A tyrosine sits on one helix of the target, an XRE-family transcriptional regulator from Burkholderiales, beside a patch of nonpolar side chains bordered by an arginine and a glutamate. An 88-residue helical minibinder is modelled against this site. All structures and effects here come from comparing computer predictions, with nothing measured.

Target: MQSSRLNPPAQKDLRRAFAEAIVERRNELAVSQEMLAEACDLSVSYVSLLERGQRNLTVYSAAKLAAALGMQTSQLVLLAEAKLKNLKRQ

Starting binder: MHGKLTQEAIEEIIELAEEMVEEVGDRKKFQRLIRRVDRLIARHIADEDDEFLAQYLLMKVVYGAHKSPEEGREAVEELKAYLERIKS

The two are predicted to dock like this:
Amino acid sequence: MQSSRLNPPAQKDLRRAFAEAIVERRNELAVSQEMLAEACDLSVSYVSLLERGQRNLTVYSAAKLAAALGMQTSQLVLLAEAKLKNLKRQ
Amino acid sequence: MHGKLTQEAIEEIIELAEEMVEEVGDRKKFQRLIRRVDRLIARHIADEDDEFLAQYLLMKVVYGAHKSPEEGREAVEELKAYLERIKS
């Protein structure tokens, strides 16, 4: 019935996908939320909310986070899309 | 109309997104364009969930632009179609 890629995902799933992508990459780097927030010039509370899936990511914040996580913005988006596919399988 | 997603606002957003595709090779200009489009989307889309989907589609423009001009333009058309669907 619904097409896969052309339909926007549910916002809850999208928030969770980005949250999981950020947490996974931050854990790989073994840095705290406080260290990540400082590196990307975002507040600790904002990073915490993103990682709990309680805040919507903007493209500007995504670019800053990706740089602090040692990746391209596009790589962060791809990681989130991989998480999104796993959420849809649940 | 302030804070409404009019046809004029959509055209401004899309013009800048198209410029992002053209300027992907100029890192400083590309970053300034991202900030401008981000601000326009936030200004004209009051519903947080509608805004988030627009932001996600803009992230796909960034991704597409880095792959090729063609993929960048395709992503811009997807963003445009979405904005026109939620137009005020």

Binder helix 2 rests against that tyrosine, target Y60, while helix 3 runs across target L14, F18 and V59. Swaps always refer to binder residues, and each variant is built on and compared with the best design so far.

Q55M replaces a helix 3 glutamine that lies against target T58 and hydrogen-bonds to the backbone of target V59. The swap is predicted to be very harmful, leaving no reliable binding pose. Methionine is similar in size but cannot make that bond, which probably helps position the helix.

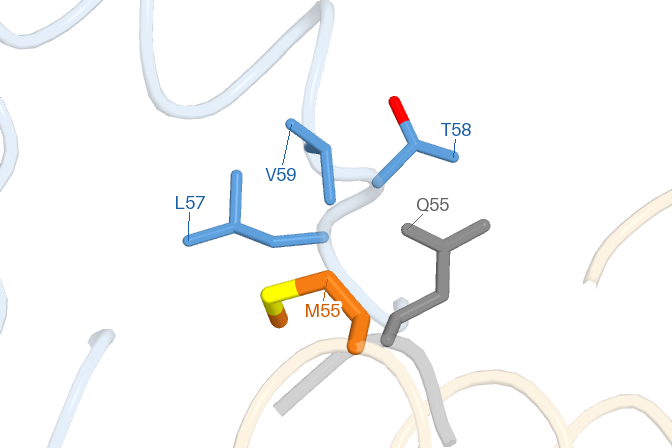
Q55M beside target L57, T58 and V59, with the old side chain gray, the new one orange and target residues blue. Here and below, any dashes link polar atoms that lie close in one sampled model; only those that persist from model to model count as bonds in the text.

I34R+E48R changes a helix 2 isoleucine touching target V59 and Y60, and a helix 3 glutamate whose backbone bonds to target N56. The predicted harm is large, and the binder finds no dependable placement. One arginine brings charge to a nonpolar contact and the other may repel target R15, so either could be responsible.

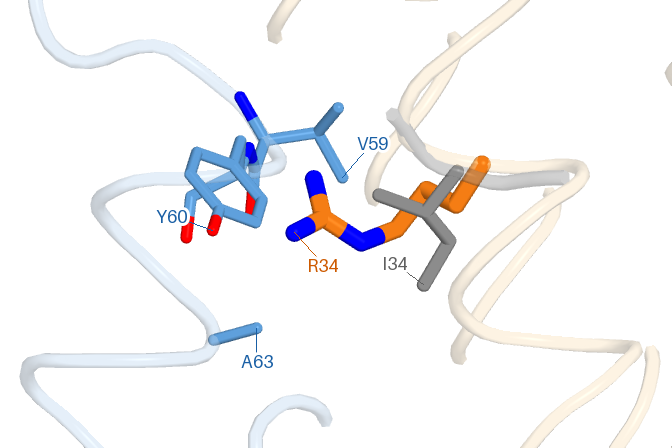
I34R, overlaid on the earlier pose, with target V59, Y60 and A63.

E48Y+D49E+L58E alters three helix 3 residues: E48, bonded to target N56; D49, which bonds to target Q11 and forms a salt bridge with R15; and L58, resting on target V59. Together they are predicted to be very harmful. With no trustworthy pose, the cause is unclear, though a carboxylate against valine is a plausible liability.

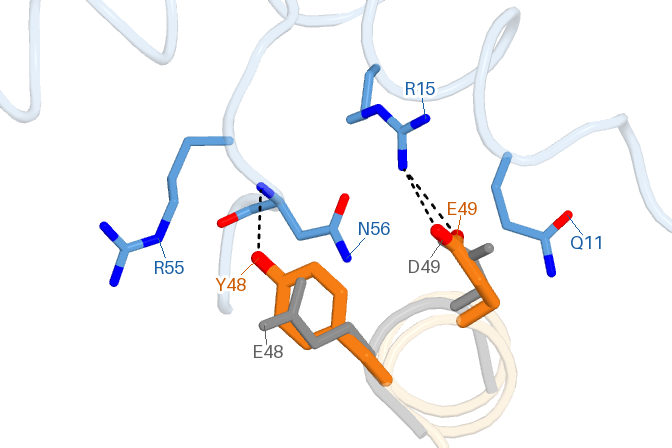
D49E and E48Y near target Q11, R15, R55 and N56.

F52Y+L53Y changes neighbors on helix 3. F52 nestles among target Q11, L14, R15, N56 and L57, while L53 touches target P8 and Q11. This variant is also predicted to be very harmful. Y52 loses target R15 and L57, Y53 keeps only P8, and binder E48 loses its bond to target N56. The larger side chains may displace the helix.

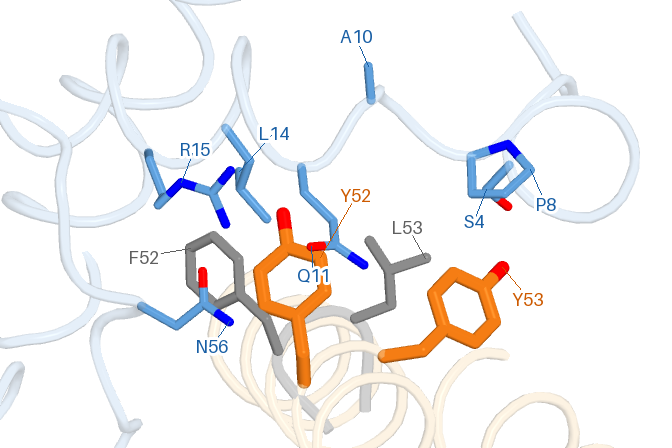
F52Y and L53Y with target P8, Q11, L14, R15 and N56.

E11D shortens a helix 1 residue with no lasting target contact. It is predicted to be harmless, with essentially no change. The aspartate also stays clear of the target and keeps the same charge. The starting design remains the best design so far.

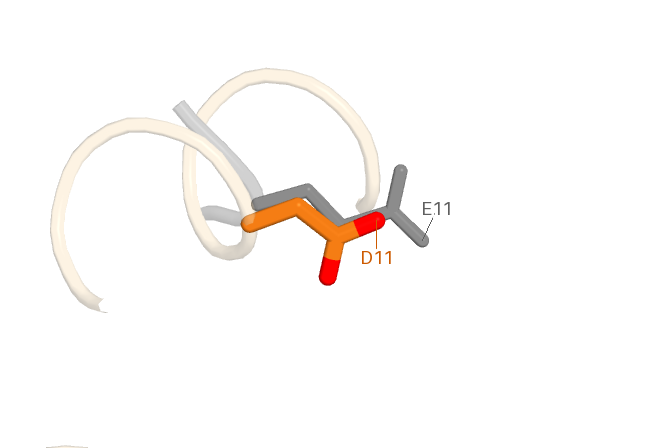
E11D, with no target residue close enough to draw.

Q31F replaces a helix 2 glutamine that has no consistent contact with the target. The swap is predicted to be very helpful and is carried forward. F31 lies against target Y60, A63 and K64, probably extending the nonpolar interface over previously unused surface. Binder H66 also reaches target S74, while binder R35 gives up its hydrogen bond to target Y60.

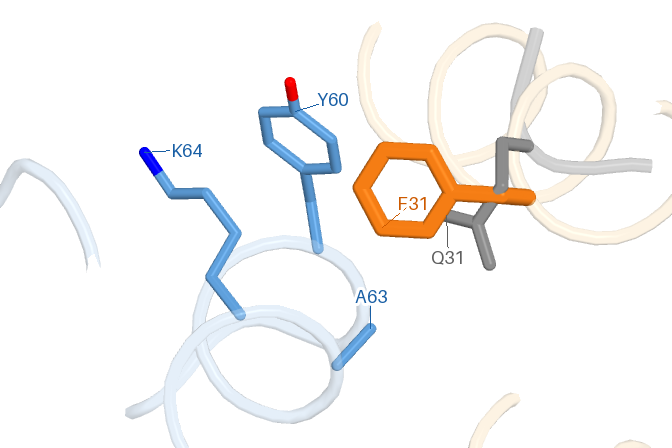
Q31F beside target Y60, A63 and K64.

F52M+L53M revisits the ring seated by target L14 and R15 and the leucine by target P8 and Q11. The pair is predicted to be harmful. M52 gains target F18 but loses Q11 and L57, and M53 shifts from P8 toward L14. Polar contacts elsewhere both form and break, so the contacts offer no clear explanation.

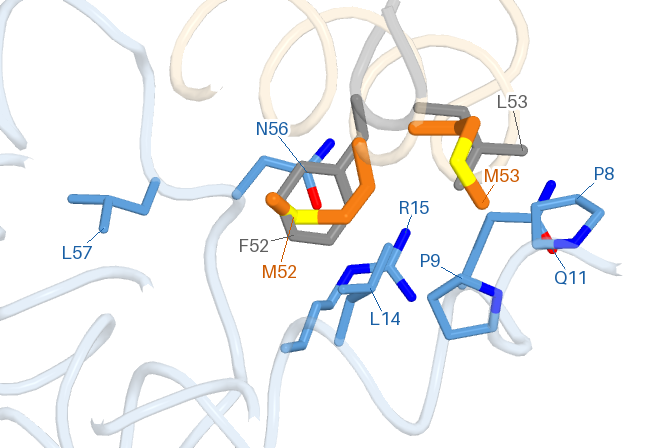
F52M and L53M with target P8, Q11, L14, R15, N56 and L57.

F52Y alone adds a hydroxyl to the ring enclosed by target Q11, L14, R15, N56 and L57. The prediction is that it is very harmful. Y52 touches all the same residues, so lost contacts cannot account for this. There may be too little room, or no bonding partner, for the hydroxyl.

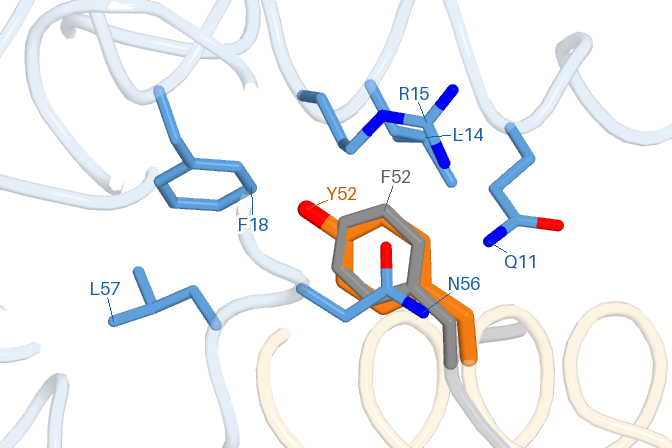
F52Y among target Q11, L14, R15, F18, N56 and L57.

F52M+Y63K+R85E changes that same ring, a helix 3 tyrosine touching target S74 and L78, and a helix 4 arginine bonded to the backbone of target L6. Predicted to be helpful, this becomes the best design so far. M52 keeps the ring's partners except L57, and E85 has no regular contact. K63 retains both of its predecessor's partners and adds a salt bridge to target E81, while binder D49 regains its bridge to target R15. Better charge pairing is a plausible reason, but no swap is isolated.

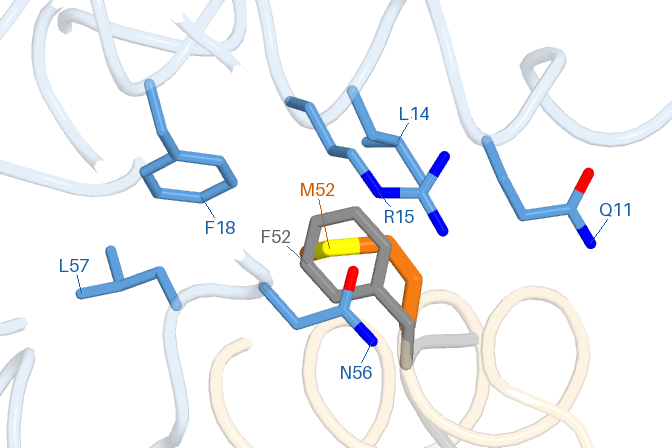
F52M with target Q11, L14, R15, F18, N56 and L57.

R35D+D49Y+M52I alters the helix 2 arginine resting on target Y60, the aspartate paired with target R15, and the methionine by target L14 and R15. The combination is predicted to be very harmful. D35 still touches Y60, but Y49 cannot form the salt bridge and I52 reaches only target Q11 and N56. Binder E48 takes over pairing with R15, which may not make up for the thinner packing.

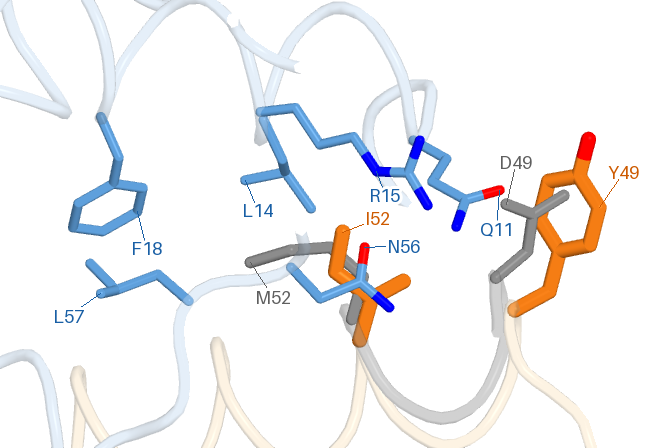
M52I and D49Y near target Q11, L14, R15 and N56.

K63R+E85R replaces the lysine paired with target E81 and a glutamate without a regular partner. A harmful effect is predicted. R63 keeps the salt bridge and shifts from target S74 toward V77, while R85 makes no lasting contact. These small changes leave the decline unexplained.

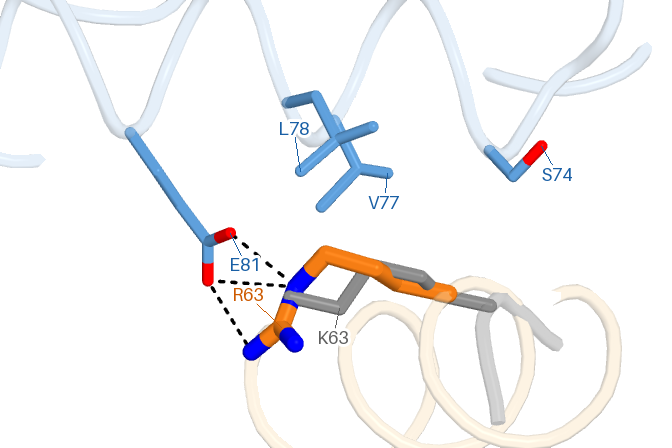
K63R with target S74, V77, L78 and E81.

E48M+M52S+K63T changes the glutamate whose backbone bonds to target R15 and N56, the methionine by target L14, and the lysine bridging to target E81. This too is predicted to be harmful. M48 keeps the backbone bonds and adds packing, S52 hydrogen-bonds to R15 and N56, and T63 touches only target S74. Binder K60 picks up E81, but the shorter side chains leave target L14 and L78 without their former partners, a likely cost.

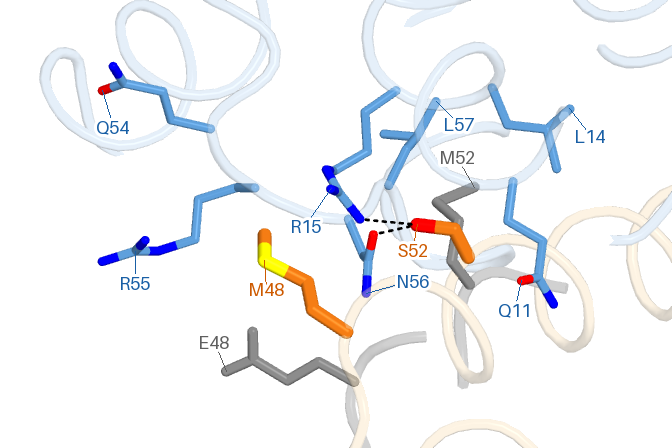
M52S and E48M with target L14, R15, R55 and N56.

I34Y+H66E replaces the isoleucine on target V59 and Y60 and a helix 3 histidine that by now has no stable contact. The pair is predicted to be helpful and is kept. Y34 extends to target A63, E66 bonds to both the side chain and backbone of target S74, and binder D38 gains bonds to target T58 and the Y60 backbone. Broader packing and added hydrogen bonds could both contribute.

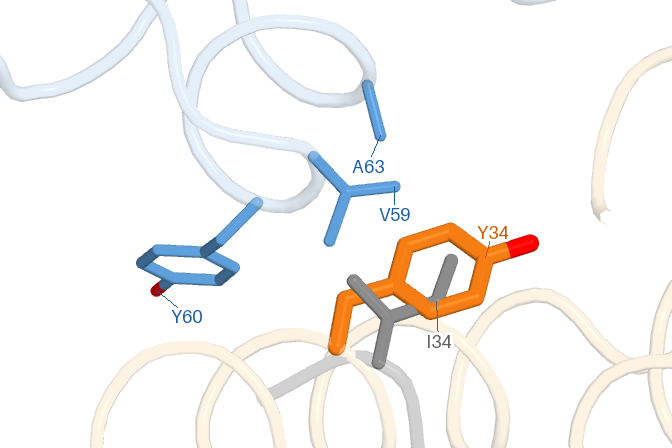
I34Y beside target V59, Y60 and A63.

D38N+L53Y+Y56F changes that helix 2 aspartate, a leucine grazing target Q11 and L14, and a helix 3 tyrosine that rests on target L14 and F18 and bonds to E81. The variant is predicted to be very harmful, with no credible pose. It removes a charge, adds bulk and deletes a bonding hydroxyl, and their effects cannot be separated.

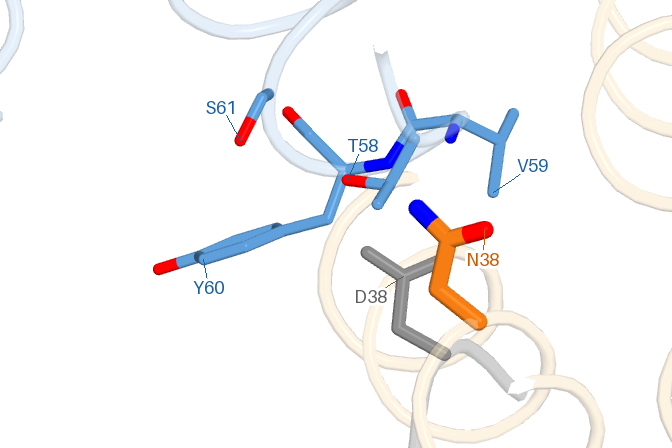
D38N, overlaid on the earlier pose, with target T58, V59, Y60 and S61.

E48A+D49E alters the residues bonded to target Q11, R15 and N56. Here again the pair is predicted to be very harmful, and the binding pose becomes uncertain. Both variants containing D49E fare badly, hinting that aspartate's length matters, although both also change E48.

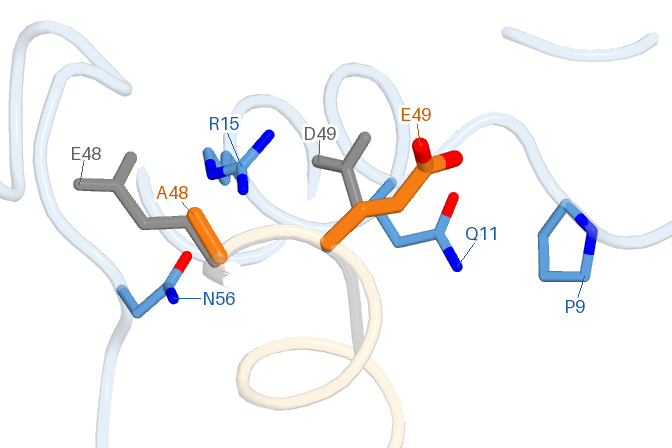
D49E and E48A, overlaid on the earlier pose, with target P9, Q11, R15 and N56.

D38F replaces the carboxylate bonded to target T58 and the Y60 backbone. On its own, it is predicted to be very harmful, and no convincing pose remains. The aspartate probably caps the start of the target's helix, a role a bulky nonpolar ring cannot fill.

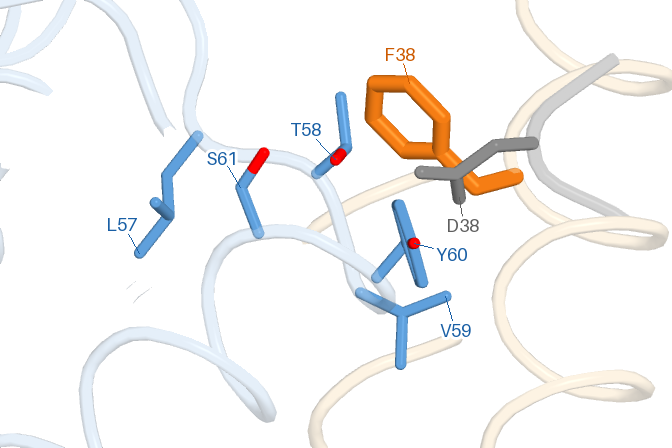
D38F, overlaid on the earlier pose, with target L57, T58, V59, Y60 and S61.

The best design overall is Q31F+I34Y+F52M+Y63K+H66E+R85E. It is predicted to be much better than the start, with a confidently modelled interface in which E85 now bonds to target S3.

Final binder: MHGKLTQEAIEEIIELAEEMVEEVGDRKKFFRLYRRVDRLIARHIADEDDEMLAQYLLMKVVKGAEKSPEEGREAVEELKAYLEEIKS

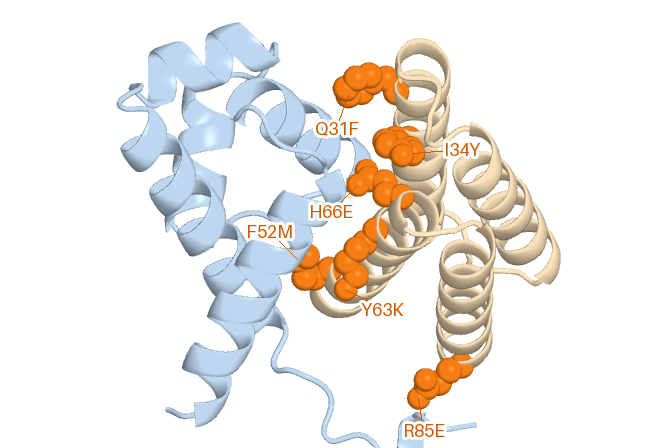
The final complex, with the target pale blue, the binder pale orange and side chains that differ from the start as orange spheres.

The predictions favor aromatic packing around target Y60 and A63, most clearly from binder F31, with Y34 supported only as part of a pair. They favor keeping D38 and Q55 as polar partners for the target backbone at Y60 and V59. Along helix 3, methionine or phenylalanine at 52, together with Y56, L58 and M59, covers target L14, F18 and V59. At the edges, the favored design pairs D49 with target R15, K63 with target E81 and E66 with target S74, though none of these is tested alone. The clearest things to avoid are tyrosine at 52, methionine at 55 and phenylalanine at 38. Combined swaps also counsel caution about changing E48 and D49, shortening residues 52 and 63, or placing charge against target V59.